# Nanobody variants against an Actinomycetes L-fucose mutarotase

The target is L-fucose mutarotase from Actinomycetes, possibly a single domain of it: MLLHTLLHPPLLAALAASGHGGQLLLADGNYPATTIRPPHAEVIHLNLSPGVVDIDTVLRGVLDTVPLESAVLMRSPDGAAVPAHDSYRALLGPGVEVTEAERFDFYDLVRSPSVATVVATADTRICANLLITIGVRTPST

The starting nanobody, numbered sequentially along the chain: QVQLVESGGGLVQAEGSLRLSCLVSGDVRGWVSMGWYRQAPGKQREFVARIFSGGSTEYADSVRGRFTISKDNSKKTLYLQMGSLQPEDTAVYYCRLLFRRVYWGQGTQVTVSS

The predicted pose of the binder on its target:
Amino acid sequence: MLLHTLLHPPLLAALAASGHGGQLLLADGNYPATTIRPPHAEVIHLNLSPGVVDIDTVLRGVLDTVPLESAVLMRSPDGAAVPAHDSYRALLGPGVEVTEAERFDFYDLVRSPSVATVVATADTRICANLLITIGVRTPST
Amino acid sequence: QVQLVESGGGLVQAEGSLRLSCLVSGDVRGWVSMGWYRQAPGKQREFVARIFSGGSTEYADSVRGRFTISKDNSKKTLYLQMGSLQPEDTAVYYCRLLFRRVYWGQGTQVTVSS
């Protein structure tokens, strides 16, 4: 067993193959992962049963593996607060630029050629979709 | 980094015309869409027009036939040609870019006097 938080071989391979500006969608259980993605994007299924696994679990593993520079949240249709978003902001920290997009703009962003991977989760929370962008690993001084 | 700078706003009489410009700086190859939004005092920001990287356009019903969106790729500039302007078109107009995330400009004021 790897001495690392993220163990999933397909997801590790996808992250290792990604570079600066490459994007991953961490999709909630209601996201249409087979129809709203670019044709070249790999779909990695992590949806065993409701809540197994959630996006927070995947995001923690990703954050231990690659640097992130930005993330996009999906706005609720009525503008109501989305509890999942508070969790993501806390996990991402102040160094990651976070923006919001309305549902159809979010879908248009996911169709971009920059999206290499869709991680289909079993997250049961509404509007929990998270689009993340890989940043630059900088040397320590 | 990517930045959006609007210009071309101002005061114009009803039935007049204006052209807004949005200069896009930085490398945005792979951009998804660019558009114009507006916000009148005390109102929520509303969609005006957008252009997709493939060239298709969309307009809000309130501006269809009066406004034209276009992009000059060589100048890296998005345009909004506004014709037959009415007092209800008075707002701050914002440029928006969808490229890996959402980018907003600072806005330009358009005021239409009767």

All structures and binding effects here come from computation, with none measured in an experiment.

## CDR3 and the target's strands

The first variant changes the binder's arginine 100 to phenylalanine and arginine 101 to leucine, both in CDR3. Arg100 rests against the target's Gly21 and Gln23 and makes a backbone hydrogen bond to the latter, while Arg101 forms a salt bridge with the target's Glu97. The predicted outcome is a large loss of binding. No reliable complex emerges to show which replacement is responsible, and the starting design remains the parent.

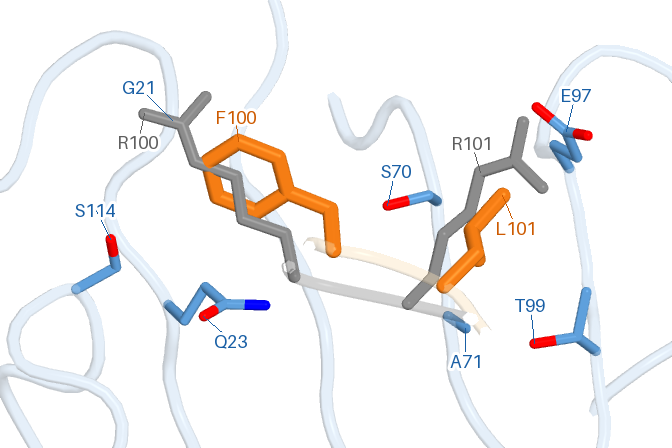
Arginine 100 to phenylalanine and arginine 101 to leucine near the target's Gly21, Gln23 and Glu97, with old side chains gray, new ones orange and target residues blue. In every panel, a dashed line is a polar contact in that particular model; only those that persist from model to model count as bonds in the text.

Arginine 101 to leucine is next combined with phenylalanine 52 to arginine and serine 53 to aspartate, in CDR2. Phe52 only grazes the target's Asp108, and Ser53 has no lasting contact. Introduced into this binder, the set is a predicted improvement, and it becomes the parent.

Arg52 forms a salt bridge with Asp108, Asp53 stays free, and Leu101 lies against Glu97 without the former charge pairing. In the binder's framework, Tyr37 gains hydrogen bonds to the target's Glu102 and Asp105, and Gln44 to the backbone of its Asp78, although Arg100 loses its packing. A positive charge beside the target's acidic helix plausibly helps, but no replacement is isolated.

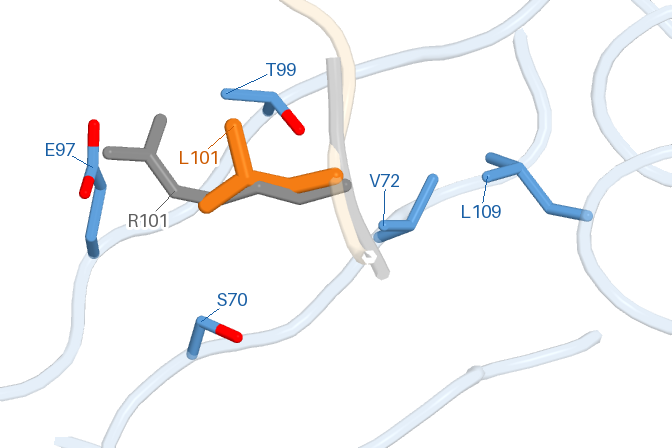
Arginine 101 to leucine beside the target's Ser70, Val72, Glu97 and Thr99.

Another variant changes arginine 50 to proline in CDR2 and leucine 101 to isoleucine. Arg50 bridges to the target's Glu102 and Asp105, and Leu101 touches its Glu97. After these replacements, the binder is expected to show roughly the parent's affinity, and the parent stays.

Pro50 makes no steady contact, and several nearby interactions lapse, including the Tyr37 bond to Glu102. Ile101, however, reaches the target's Val72 and Thr99 as well as Glu97, and Arg100 settles back against Gln23. Better packing on the strands may offset the lost salt bridges.

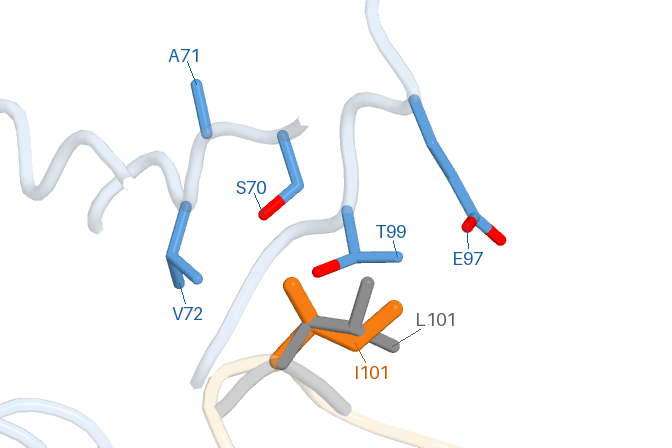
Leucine 101 to isoleucine among the target's Val72, Glu97 and Thr99.

Valine 32 to serine, in CDR1, is paired with arginine 100 to phenylalanine. Val32 sits against the target's Asp108 and Ser112, while Arg100 offers only its backbone bond to Gln23. The pair is a computed improvement on the parent and is carried forward.

Phe100 covers the target's Gly21, Gln23 and Ser114, Leu101 adds contact with Thr99, and Ser32 merely brushes the surface. The ring is the likelier contributor, since a flat side chain can lie close over an exposed glycine. Phe100 and Leu101 fared badly together in the first variant, so their value seems to depend on the rest of the binder.

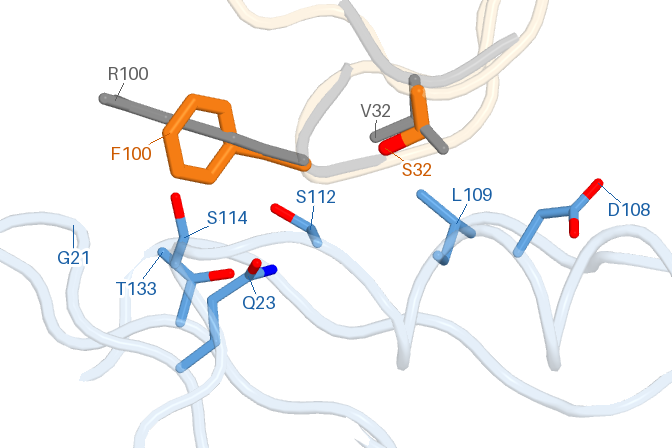
Arginine 100 to phenylalanine and valine 32 to serine, with the target's Gly21, Gln23, Asp108, Ser112 and Ser114.

## The surroundings of binder positions 98 to 102

The next variant makes the replacements arginine 50 to leucine, leucine 101 to valine and valine 102 to leucine. Arg50 holds its salt bridges, and Leu101 rests on the target's Ser70, Glu97 and Thr99. Val102 touches the target's Ala101 and bonds through its backbone to Thr99. For this combination, predicted binding is far lower, and the parent is kept. No dependable pose is found, but removing a charge while reshaping the strand contacts may disturb too much at once.

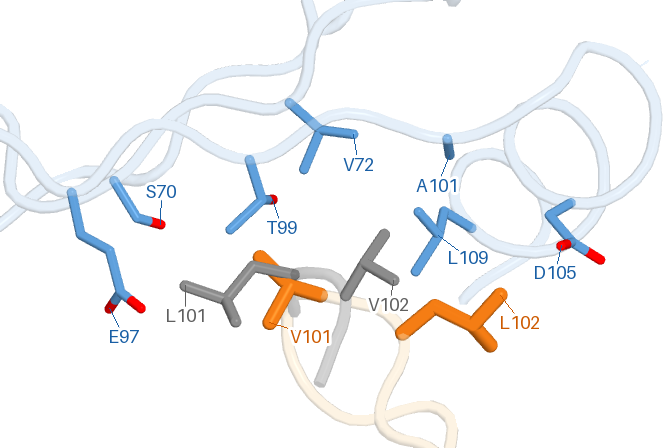
Leucine 101 to valine and valine 102 to leucine near the target's Glu97, Thr99 and Ala101.

Leucine 98 to isoleucine is tried with leucine 101 to arginine. Leu98, in CDR3, nestles against Asp105 and Leu109 of the target's helix, and Leu101 lies on the strands. Modelled affinity falls sharply, so neither is adopted. The binder cannot be placed with confidence. Isoleucine branches closer to the backbone and may fit the helix poorly, though the arginine could equally be responsible.

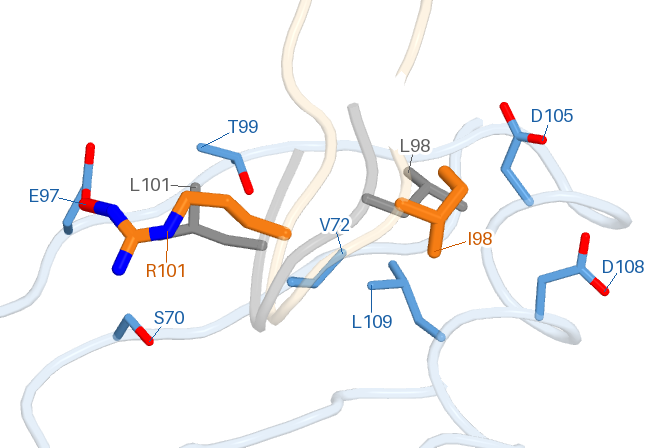
Leucine 101 to arginine and leucine 98 to isoleucine, with the target's Glu97, Thr99, Asp105 and Leu109.

Serine 33 to glycine, in CDR1, accompanies leucine 101 to threonine. Ser33 just reaches the target's Asp108, while Leu101 spans its Ser70, Glu97 and Thr99. The outcome is a predicted loss of binding, and the parent stands.

Gly33 has no lasting contact. Thr101 hydrogen-bonds to Thr99, but the leucine's packing is gone, as is the backbone bond from Val102. A small polar side chain seems a poor trade for broad coverage here, although glycine may also loosen CDR1.

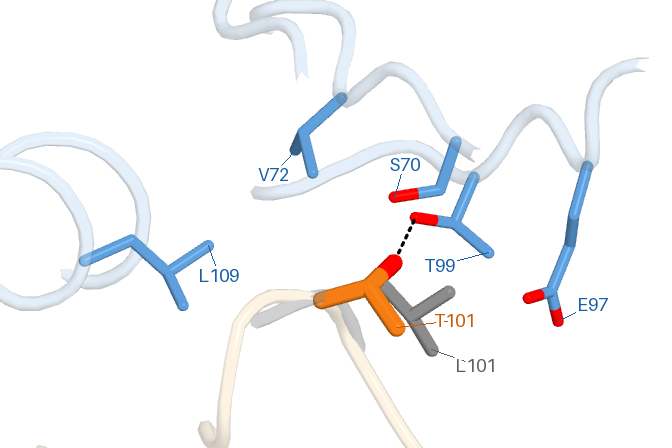
Leucine 101 to threonine beside the target's Ser70, Glu97 and Thr99.

The following variant changes serine 32 to alanine, leucine 98 to phenylalanine and phenylalanine 100 to serine. Ser32 has only glancing contacts, Leu98 meets the target's helix, and Phe100 covers its Gly21, Gln23 and Ser114. Together they are a major setback for predicted binding and are dropped. With no trustworthy pose, crowding at position 98 and lost coverage at 100 are only possible explanations.

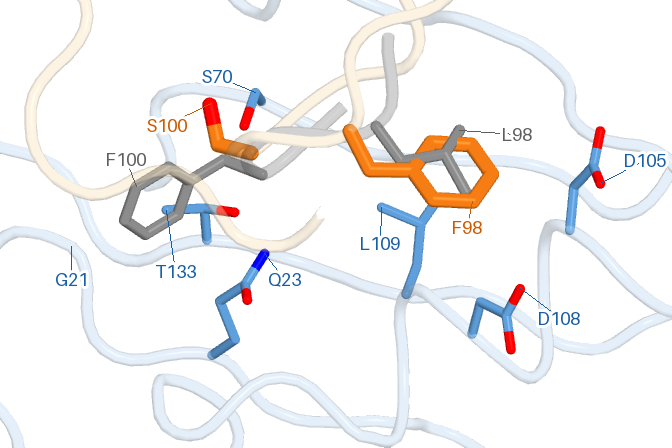
Phenylalanine 100 to serine and leucine 98 to phenylalanine near the target's Gly21, Gln23, Asp105 and Leu109.

Serine 32 to valine, arginine 52 to phenylalanine and leucine 101 to arginine each restore a starting residue. In the parent, Ser32 skims the target, Arg52 pairs with its Asp108, and Leu101 lies across its strands. After these replacements, the binder is expected to have much less affinity than the parent, which is retained.

Val32 meets Asp108 and Ser112 again, and Arg101 regains its salt bridge with Glu97. Phe52 touches Asp108 but cannot pair with its charge. This suggests that Arg52, Leu101 or both matter more than a salt bridge to Glu97.

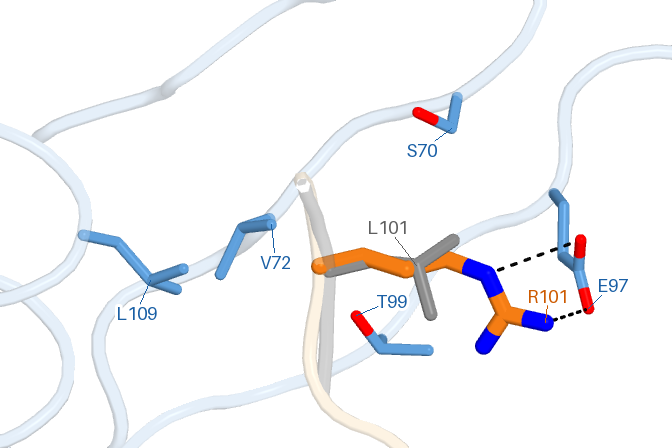
Leucine 101 to arginine facing the target's Glu97 and Thr99.

## The acidic helix and its neighbours

Serine 32 to arginine comes with arginine 50 to histidine. Ser32 lightly contacts the target's Asp108, Leu109 and Ser112, and Arg50 bridges to its Glu102 and Asp105. The computed result is a steep regression from the parent, which stays.

Arg32 finds no stable partner, and His50 only grazes Asp108. The binder's Trp31 gains contact with the target's Asp108, Ser112 and Pro113, but Tyr37 loses its bond to Glu102 and Arg52 its packing. Histidine, shorter and mostly uncharged, probably cannot stand in for arginine. Proline lost the same bridges in a neutral variant, however, so charge alone does not explain this result.

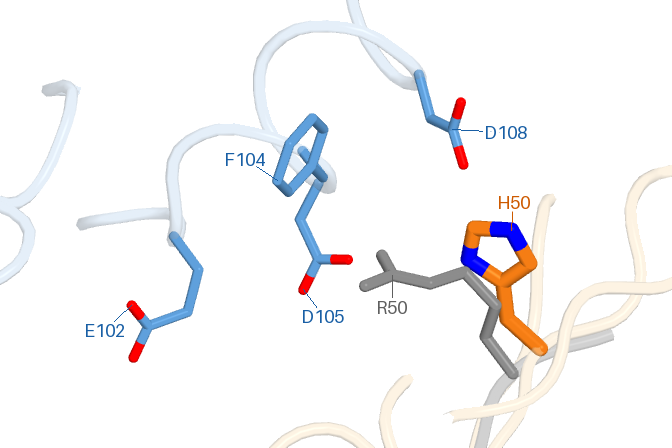
Arginine 50 to histidine near the target's Glu102, Asp105 and Asp108.

Within CDR3, a variant changes arginine 96 to tyrosine and phenylalanine 99 to threonine. Arg96 forms a salt bridge with the target's Asp105, while Phe99 hardly reaches its Leu109. For this pair, modelled binding is much lower, and the parent is unchanged. There is no convincing complex to inspect. Losing the charge opposite Asp105 is a plausible cause, though Phe99 might also support the loop's shape.

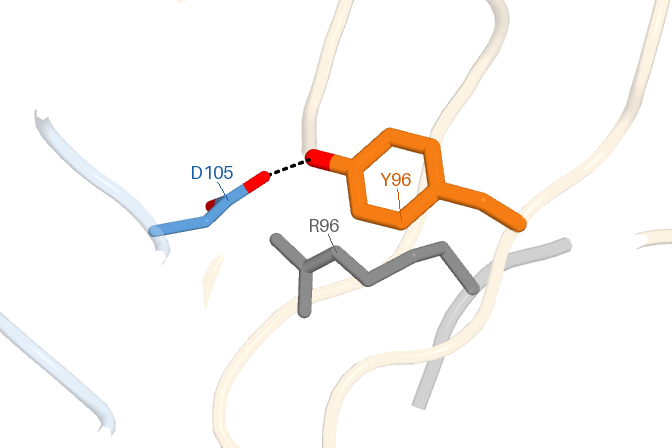
Arginine 96 to tyrosine beside the target's Asp105.

Phenylalanine 100 to serine is then combined with leucine 101 to aspartate. The old side chains cover the target from Gly21 and Gln23 across to Glu97 and Thr99. Predicted affinity is greatly reduced, and the variant is set aside. Its pose is unresolved, but it removes much nonpolar surface and would put a negative charge near Glu97, both likely costs.

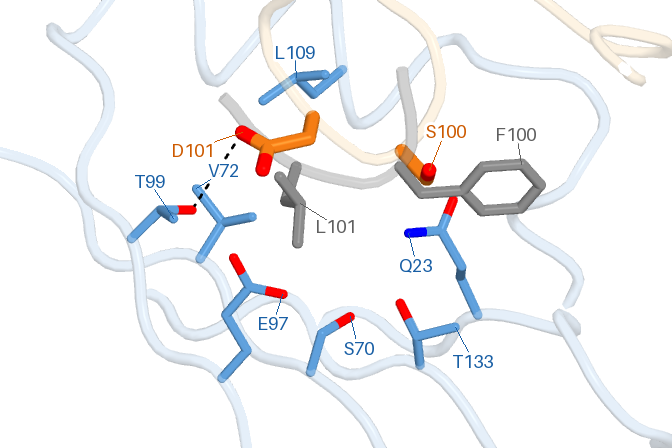
Phenylalanine 100 to serine and leucine 101 to aspartate, with the target's Gln23, Glu97 and Thr99.

Serine 33 to asparagine is paired with arginine 50 to tyrosine. Ser33 sits at the margin of the target's Asp108, and Arg50 engages its Glu102 and Asp105. The predicted outcome is a large loss of binding, leaving the parent in place. No binding mode is established, though a bulky neutral ring may sit badly among these carboxylates.

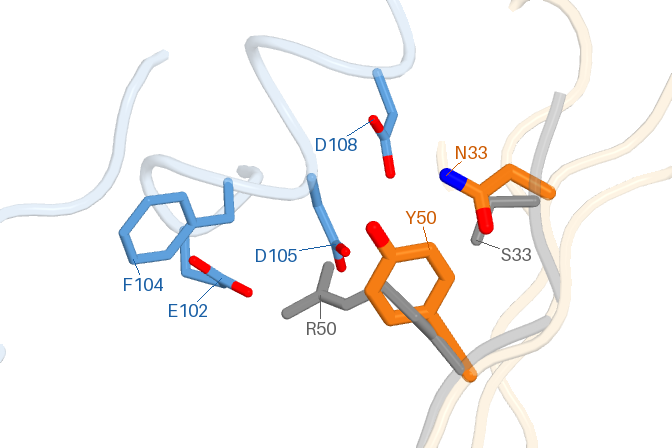
Arginine 50 to tyrosine and serine 33 to asparagine, laid onto the parent's pose near the target's Glu102, Asp105 and Asp108.

Arginine 50 to histidine returns, now with leucine 98 to tyrosine and valine 102 to asparagine. Arg50 and Leu98 both contact the target's Asp105, and Val102 lies along its Thr99 and Ala101. In this binder, the set is a severe setback for computed binding and is not kept. The pose is too uncertain to separate the effects, but like the earlier ring at position 98, tyrosine may be too large.

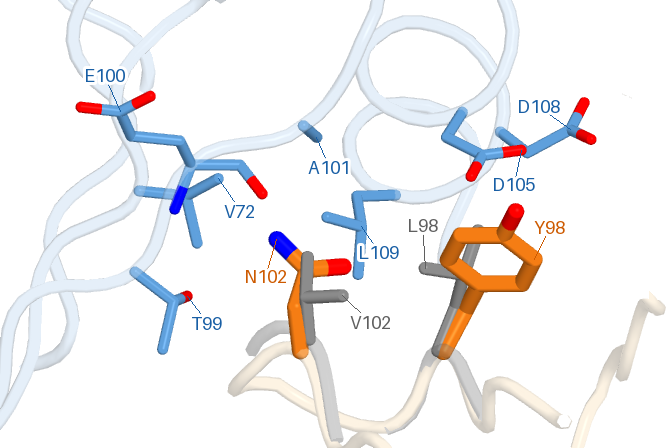
Leucine 98 to tyrosine and valine 102 to asparagine, laid onto the parent's pose by the target's Thr99, Ala101, Asp105 and Leu109.

## Contacts across helix and strands

Serine 32 to lysine accompanies phenylalanine 100 to tyrosine. Ser32 brushes the end of the target's helix, and Phe100 lies over its Gly21, Gln23 and Ser114. After these replacements, the binder is expected to show a large drop in affinity, so the parent stays. No credible pose explains it. The added hydroxyl may be hard to accommodate, or lysine may be unsuitable, as a long positive side chain at 32 also appeared in an earlier large loss.

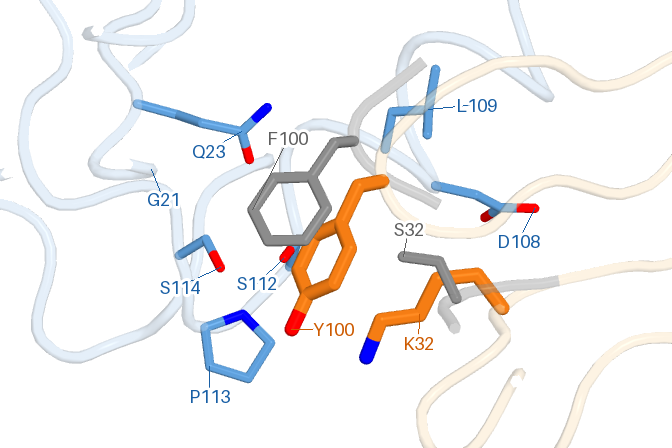
Phenylalanine 100 to tyrosine and serine 32 to lysine, with the target's Gly21, Gln23, Asp108 and Ser114.

Serine 32 to valine is next tried with leucine 101 to methionine. Ser32 makes only faint contacts, while Leu101 rests on the target's Ser70, Glu97 and Thr99. The pair is a predicted improvement and becomes the parent.

Val32 packs against Asp108, and Met101 meets the same residues as leucine did. Arg96 loses its packing on Asp105 but keeps the salt bridge. Flexible methionine may follow the strand surface more closely, or valine may supply the gain; the contacts do not settle which.

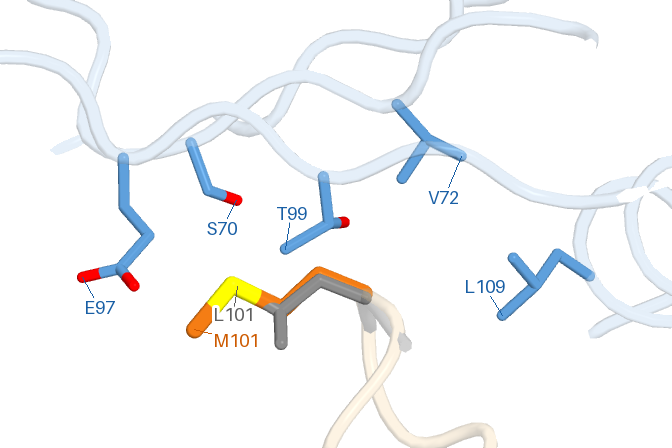
Leucine 101 to methionine against the target's Ser70, Glu97 and Thr99.

A further variant changes arginine 50 to lysine, methionine 101 to leucine and valine 102 to isoleucine. Arg50 bridges to the target's Glu102 and Asp105, Met101 covers its strands, and Val102 touches its Thr99 and Ala101, with a backbone bond to Thr99. For this set, predicted binding is lower, and the parent is kept.

Lys50 pairs with Asp105 and Asp108, leaving Glu102, and Arg52 loses its packing. Leu101 misses Ser70, and Ile102 keeps valine's packing without the backbone bond. Any of these shifts could contribute.

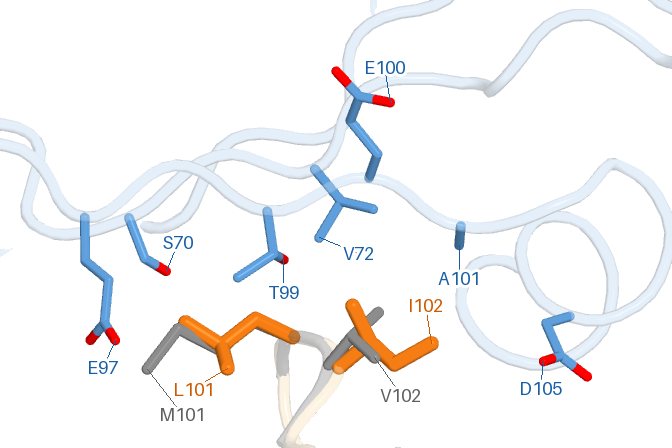
Valine 102 to isoleucine and methionine 101 to leucine near the target's Ser70, Glu97, Thr99 and Ala101.

Arginine 50 to lysine and methionine 101 to leucine are also tested with Val102 intact, starting from the same salt bridges and strand contacts. Modelled affinity is reduced, and the parent remains.

Lys50 again trades Glu102 for Asp108, Leu101 keeps methionine's partners, and Val32 adds contact with the target's Leu109. Ile102 is therefore not needed for a loss. Lysine may span the carboxylates less well than arginine's broad guanidinium group, or leucine may fit less closely than methionine.

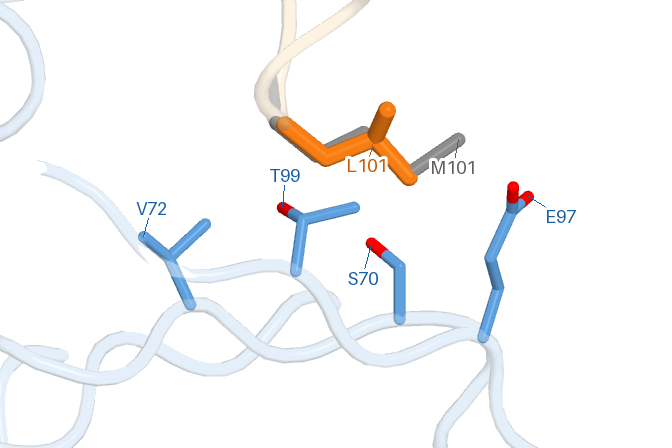
Methionine 101 to leucine beside the target's Ser70, Val72, Glu97 and Thr99.

## The whole interface

The best design overall is the variant that brought in Met101: QVQLVESGGGLVQAEGSLRLSCLVSGDVRGWVSMGWYRQAPGKQREFVARIRDGGSTEYADSVRGRFTISKDNSKKTLYLQMGSLQPEDTAVYYCRLLFFMVYWGQGTQVTVSS

It differs from the start by Arg52, Asp53, Phe100 and Met101, with Val32 restored. It is predicted to bind far better, and its modelled interface is confident.

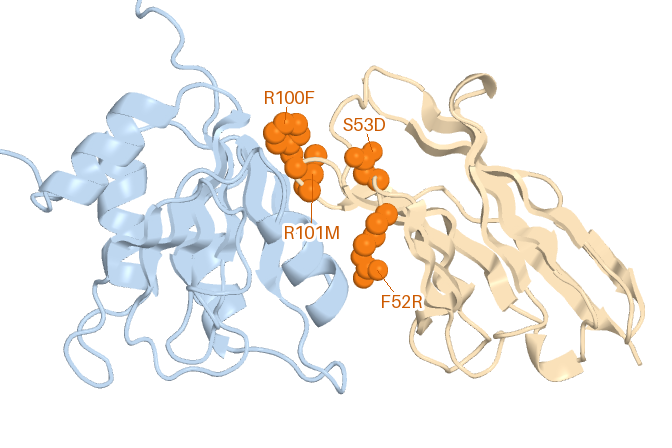
The final complex, with the target pale blue, the binder pale orange and side chains that differ from the start as orange spheres.

The predictions favor positive charge opposite the target's Glu102, Asp105 and Asp108, supplied by the binder's Arg50, Arg52 and Arg96. Framework residues Tyr37 and Gln44 add hydrogen bonds, and Leu98 and Val32 pack against the helix. Along the strands, they favor nonpolar coverage from the binder: phenylalanine at 100 over Gly21 and Gln23, methionine or perhaps leucine or isoleucine at 101, and valine at 102 with its backbone bond to Thr99.

They disfavor small polar or charged side chains at binder position 101, serine or tyrosine at 100, departures from leucine at 98, and long positive side chains at 32. Replacing Arg50 coincides with a predicted loss except in the variant pairing proline with Ile101. Because every variant combines replacements, these preferences are inferences, and each may depend on the residues around it.